# Designing a nanobody against the ribonuclease P protein

The target is the ribonuclease P protein component from Mycobacteriales.

Target sequence: MLPEPHRLRRRADFASTVRRGKRAARQDVVVHALADAKAESLVGDPGPRFGLVVSKAVGPAVIRHRVARRLRHICASLVDEVSEGSYVVIRALPGSATATSAELDRQLRSGLRKLDLLSVGRSG

Starting nanobody, numbered sequentially along its chain: EVQLVESGGGLVQPGGSLRLSCAASGFTISDNFMSWVRQAPGKGLEWIGRISLKGKVRYNPSLKSLVTISRDNSKNTLYLQMNSLRAEDTATYYCARDGGPFFGSYYAYDIWGQGTTVTVSS

Every structure and binding outcome here is a prediction from a modelled interface, not a measurement.

## CDR2 and CDR3

Which way does affinity move with Arg58His + Tyr107Phe? Sharply downward, by prediction. In the starting binder, Arg58 of CDR2 hydrogen-bonds to the backbone of target Val79 and forms a salt bridge with target Glu84, while Tyr107 of CDR3 rests against target Leu8. Histidine is shorter and mostly uncharged, so it probably cannot keep arginine's bonds. The variant has no reliable modelled position, however, and neither replacement can be blamed alone.

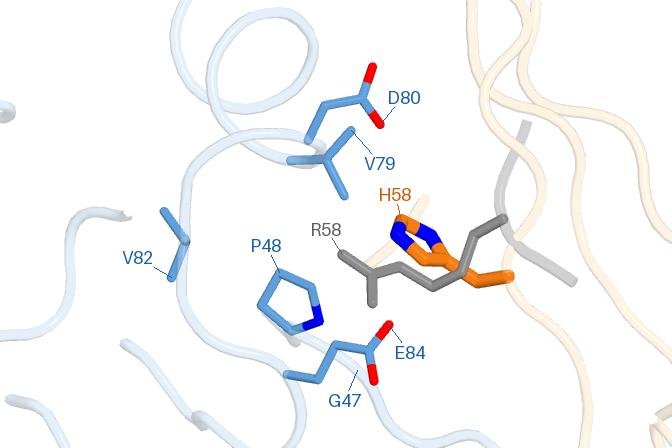
Arg58His near target Val79, Asp80 and Glu84, with the old side chain gray, the new one orange and target residues blue. Each close-up shows one of several predicted models, with close polar atoms joined by dashes; the text follows the consensus of the predictions, so the two can differ.

Does Arg50Lys + Leu53Ile damage the interface? Yes, predicted binding suffers badly. In CDR2, Arg50 forms a salt bridge with target Asp45, and Leu53 only grazes target Ala76. Both replacements look conservative, yet the variant cannot be placed with confidence. Lysine may lack the reach and forked tip that the bridge needs, or isoleucine's branching may disturb the loop.

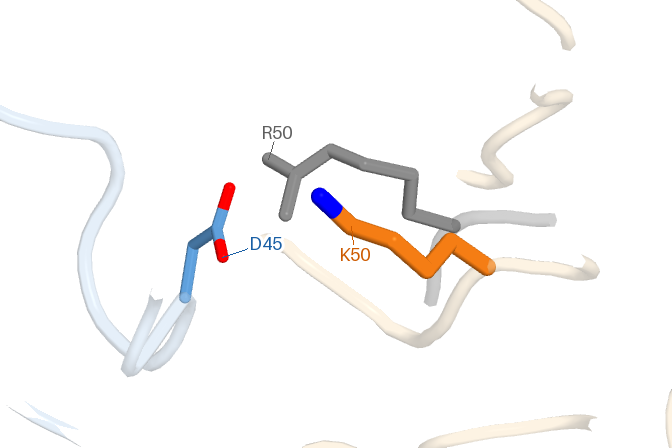
Arg50Lys beside target Asp45.

What happens to binding with Arg58Phe + Ser105Tyr? It is predicted to weaken. Phenylalanine offers neither the charge nor the hydrogen-bond donors that binder Arg58 presents to target Glu84 and Val79. Ser105, in CDR3, has no lasting contact to lose, though tyrosine adds bulk there. With no dependable structure for the variant, the loss of arginine is only a plausible cause.

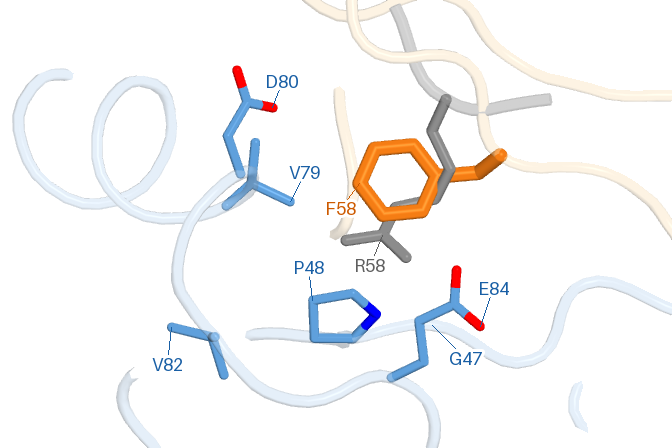
Arg58Phe near target Pro48, Val79 and Glu84.

Is binding tighter, looser or the same with Val57Arg + Phe103Glu? Much looser, as computed. Val57 in CDR2 makes no regular contact, but Phe103 in CDR3 nestles among target Asp13, Phe14, Arg49, Phe50 and Gly51, with a backbone hydrogen bond to Phe50. The variant finds no convincing fit. Glutamate probably suits this site poorly, since it would bury a negative charge among aromatic rings and near an aspartate.

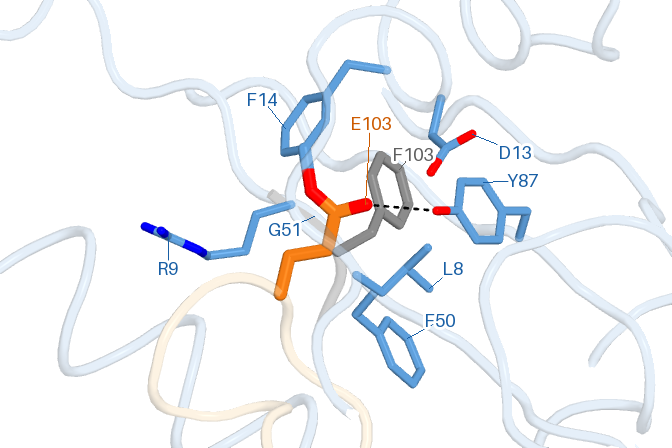
Phe103Glu among target Asp13, Phe14, Phe50 and Tyr87.

## The later residues of CDR3

Would Tyr107Val + Tyr109Thr bind less well than the parent sequence, which is still the starting design? Yes, far less well in the prediction. Binder Tyr107 lies against target Leu8, and binder Tyr109 against target Pro5 and Leu42. The smaller, branched side chains may leave these surfaces uncovered or reshape the loop, but the variant's placement is too uncertain to tell.

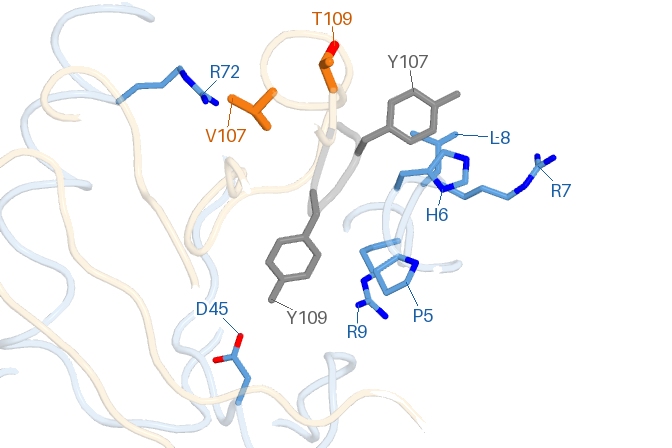
Tyr107Val + Tyr109Thr with target Pro5, Arg7 and Leu8.

How does Tyr106Asp + Tyr107Gly rate as a modification? Highly beneficial to predicted binding, and it becomes the parent sequence. Binder Tyr106 only brushes target Arg72, whereas Asp106 lies against it and forms a salt bridge. Binder Gly107 gives up the contact with target Leu8 and gains no steady substitute. The new charge pair is an appealing explanation, and glycine may let the loop bend to make it, but this step cannot separate their effects.

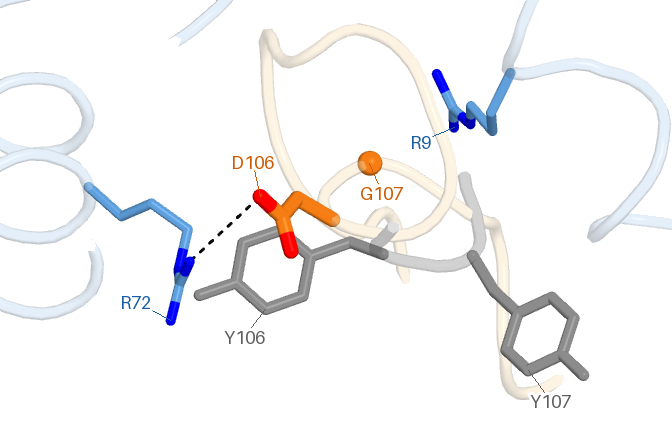
Tyr106Asp + Tyr107Gly with target Arg9 and Arg72.

## The middle of CDR3 and its surroundings

In which direction does Arg58Leu + Phe102Trp take affinity? Downward, according to the prediction. In the new parent sequence, Arg58 leans on target Pro48 and hydrogen-bonds to the backbone of target Val79, Asp80 and Val82. Leucine cannot make those bonds and merely skims the surface. Binder Trp102 keeps phenylalanine's packing against target Phe50, Arg72 and Cys75, but loses a backbone hydrogen bond to target Arg49. The binder also shifts, gaining a salt bridge from its Lys54 to target Glu81 while its framework leaves target Leu42. The lost arginine bonds seem the likelier cost.

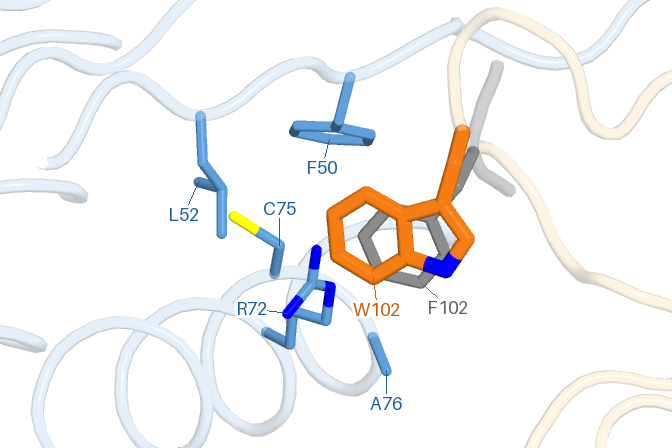
Phe102Trp beside target Phe50, Arg72 and Cys75.

Does Arg58Leu + Pro101Phe harm the interface? Yes, binding is expected to suffer greatly. Besides removing Arg58 again, this step alters binder Pro101, which sits against target Phe50 and Val79 and shares a backbone hydrogen bond with Phe50. No trustworthy complex emerges. Proline's compact, rigid ring may hold the backbone ready for that bond in a way phenylalanine cannot.

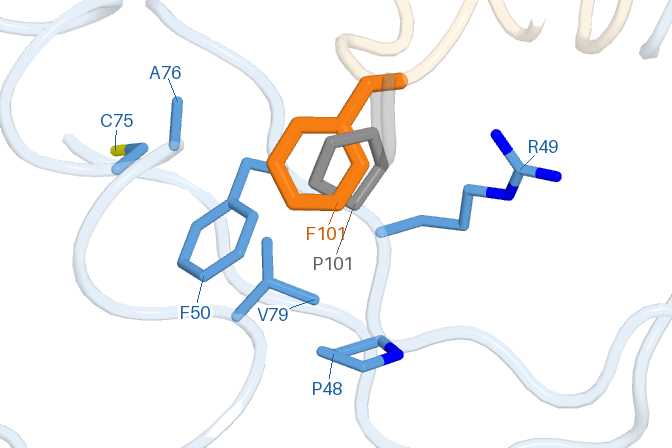
Pro101Phe near target Pro48, Phe50 and Val79.

What becomes of binding with Val57Tyr + Gly104Trp? It gets weaker in the model. Binder Tyr57, like the valine before it, finds no steady partner. In CDR3, Gly104 grazes target Arg9 and Arg10, and the much larger tryptophan makes only glancing contact with target Arg10, Phe50, Gly51 and Leu52. The binder moves, and its framework residues Val37, Leu45 and Trp47 lose target Leu42. New salt bridges to target Asp80 and Glu81 apparently do not compensate.

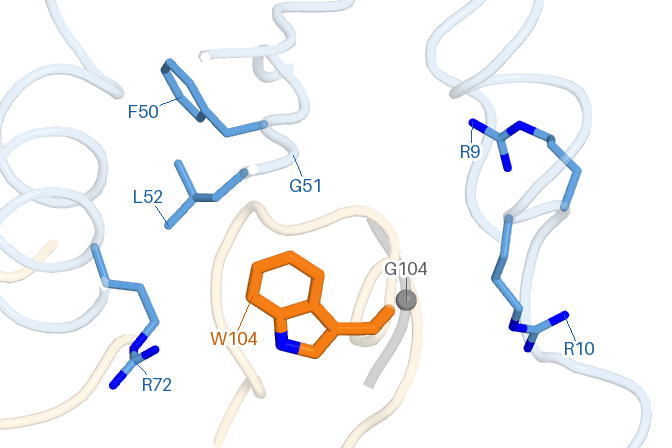
Gly104Trp near target Arg10, Phe50 and Leu52.

Does Asp106His + Gly107Tyr give tighter, looser or unchanged binding? Looser, by prediction. The restored binder Tyr107 settles against target Arg7, but His106 loses the salt bridge to target Arg72, and framework Leu45 parts from target Pro3. This supports the value of Asp106 and Gly107 together, without showing which matters more.

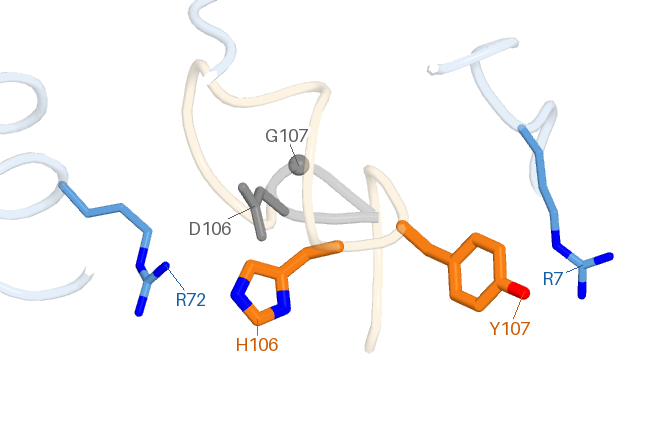
Asp106His + Gly107Tyr with target Arg7 and Arg72.

## Around target Phe50 and the neighbouring helix

Would Pro101Met + Phe103Ile bind less well than the parent sequence? Yes, its computed binding is far poorer. Binder Pro101 and Phe103 both hydrogen-bond, backbone to backbone, with Phe50 on a target strand, and Phe103 also fits against target Phe14, Arg49 and Tyr87. Flexible methionine might loosen this pairing, though the variant yields no reliable structure in which to check either replacement.

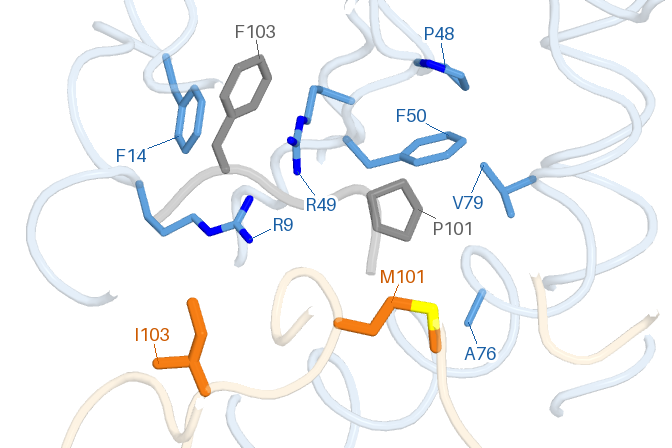
Pro101Met + Phe103Ile with target Phe14, Phe50 and Val79.

How should Phe33Tyr + Tyr59Trp be rated? Very harmful to predicted binding. Phe33 in CDR1 covers Ala76 and Val79 on a target helix, while Tyr59 in CDR2 scarcely reaches target Glu84. A hydroxyl may be unwelcome on that nonpolar patch, or tryptophan may crowd CDR2. Both ideas remain inferences, because the variant's position is unresolved.

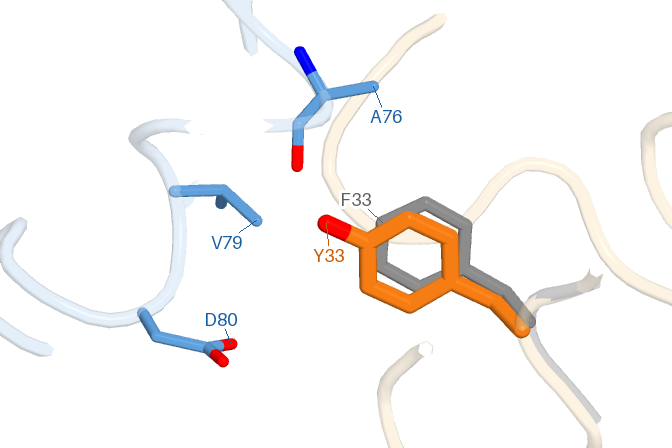
Phe33Tyr beside target Ala76, Val79 and Asp80.

Where does affinity go with Phe102Trp + Phe103Ile? Upward, as modelled, and this variant becomes the parent sequence. Binder Trp102 presents a broader ring to target Phe50, Arg72 and Cys75, although the backbone bond to target Arg49 is lost. Binder Ile103 keeps phenylalanine's neighbours and the backbone bond with target Phe50, and adds target Arg10 and Gly51. The binder shifts, so that its Trp47 meets target Val43 and its Lys54 hydrogen-bonds to target Ser77. A better nonpolar fit may outweigh the costs: lost framework contacts with target Pro3 and Leu42, and binder Asp98 approaching the similarly charged target Asp45.

Each of these replacements also appears in an earlier losing pair. That casts suspicion on their partners there, Arg58Leu and Pro101Met, although Trp102 and Ile103 may simply need each other.

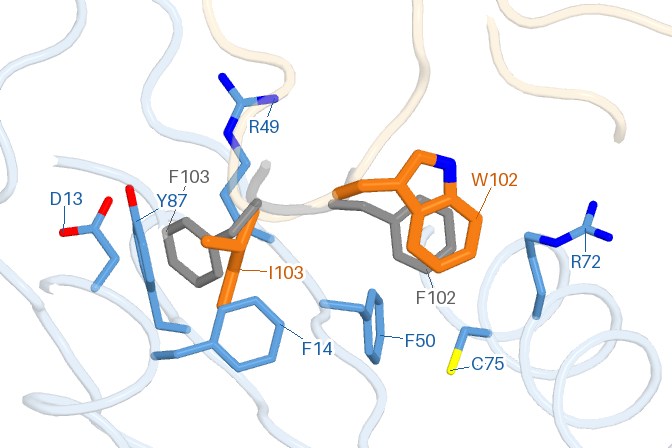
Phe102Trp + Phe103Ile among target Phe14, Phe50, Arg72 and Tyr87.

Is the interface damaged by Phe33Leu + Pro101Gln? Yes, predicted binding falls steeply. Binder Phe33 and Pro101 both touch target Val79, with the former also covering target Ala76 and the latter pairing with target Phe50. Leucine offers less surface, and glutamine is polar and flexible, so either could undermine this patch. The model settles on no clear arrangement.

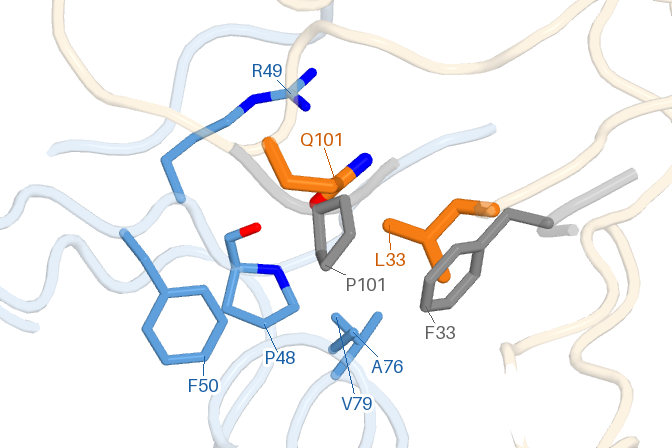
Phe33Leu + Pro101Gln near target Phe50, Ala76 and Val79.

What happens if we go with Gly100Pro + Ser105Pro? Binding is predicted to become much weaker. Both original CDR3 residues touch target Arg49 only lightly, so their contacts do not explain the loss, and the variant cannot be reliably placed. Proline restricts the backbone and may prevent the loop from taking its bound shape.

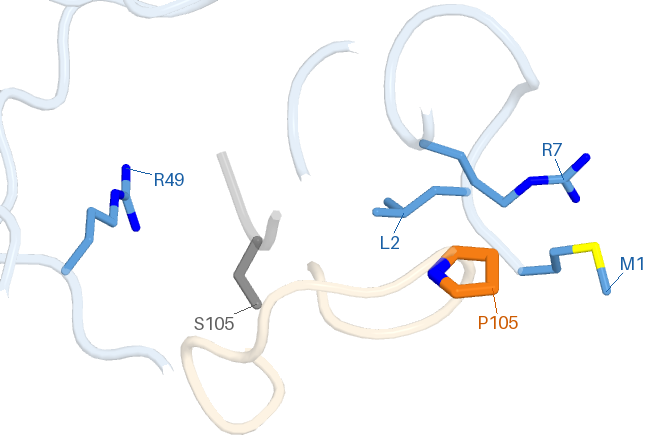
Ser105Pro with target Leu2, Arg7 and Arg49.

## The whole interface

The best design carries Phe102Trp + Phe103Ile + Tyr106Asp + Tyr107Gly. Its interface is modelled with confidence, and it is predicted to bind far better than the starting nanobody.

Final sequence: EVQLVESGGGLVQPGGSLRLSCAASGFTISDNFMSWVRQAPGKGLEWIGRISLKGKVRYNPSLKSLVTISRDNSKNTLYLQMNSLRAEDTATYYCARDGGPWIGSDGAYDIWGQGTTVTVSS

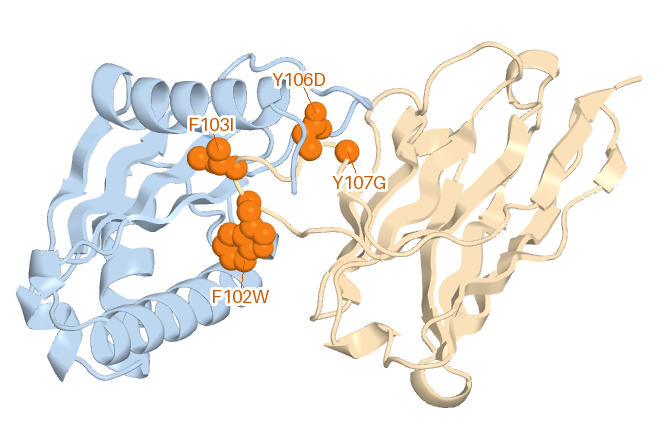
The final complex, with the target pale blue, the binder pale orange and side chains that differ from the start as orange spheres.

The predictions favor a CDR3 that pairs its backbone with target Phe50 and surrounds it with nonpolar side chains: proline at binder position 101, a large aromatic at 102 and a hydrophobic residue at 103, best as Trp102 with Ile103. They also favor Asp106 together with Gly107. That aspartate pairs with target Arg72 at first but with target Arg49 in the final design, where it also hydrogen-bonds to target Ser41 and Leu42.

Around this core, the favored designs keep binder Phe33 on target Ala76 and Val79, binder Arg50 paired with target Asp45, and binder Arg58 bonded to the target backbone around Val79. Framework Trp47 holds a backbone bond with target Val43.

The predictions argue against replacing those binder arginines, Phe33 or Pro101, and against a negative charge at 103, great bulk at 104 or prolines at 100 and 105. Every step changes two residues, so these cautions are firmer for the pairs tried than for any single replacement.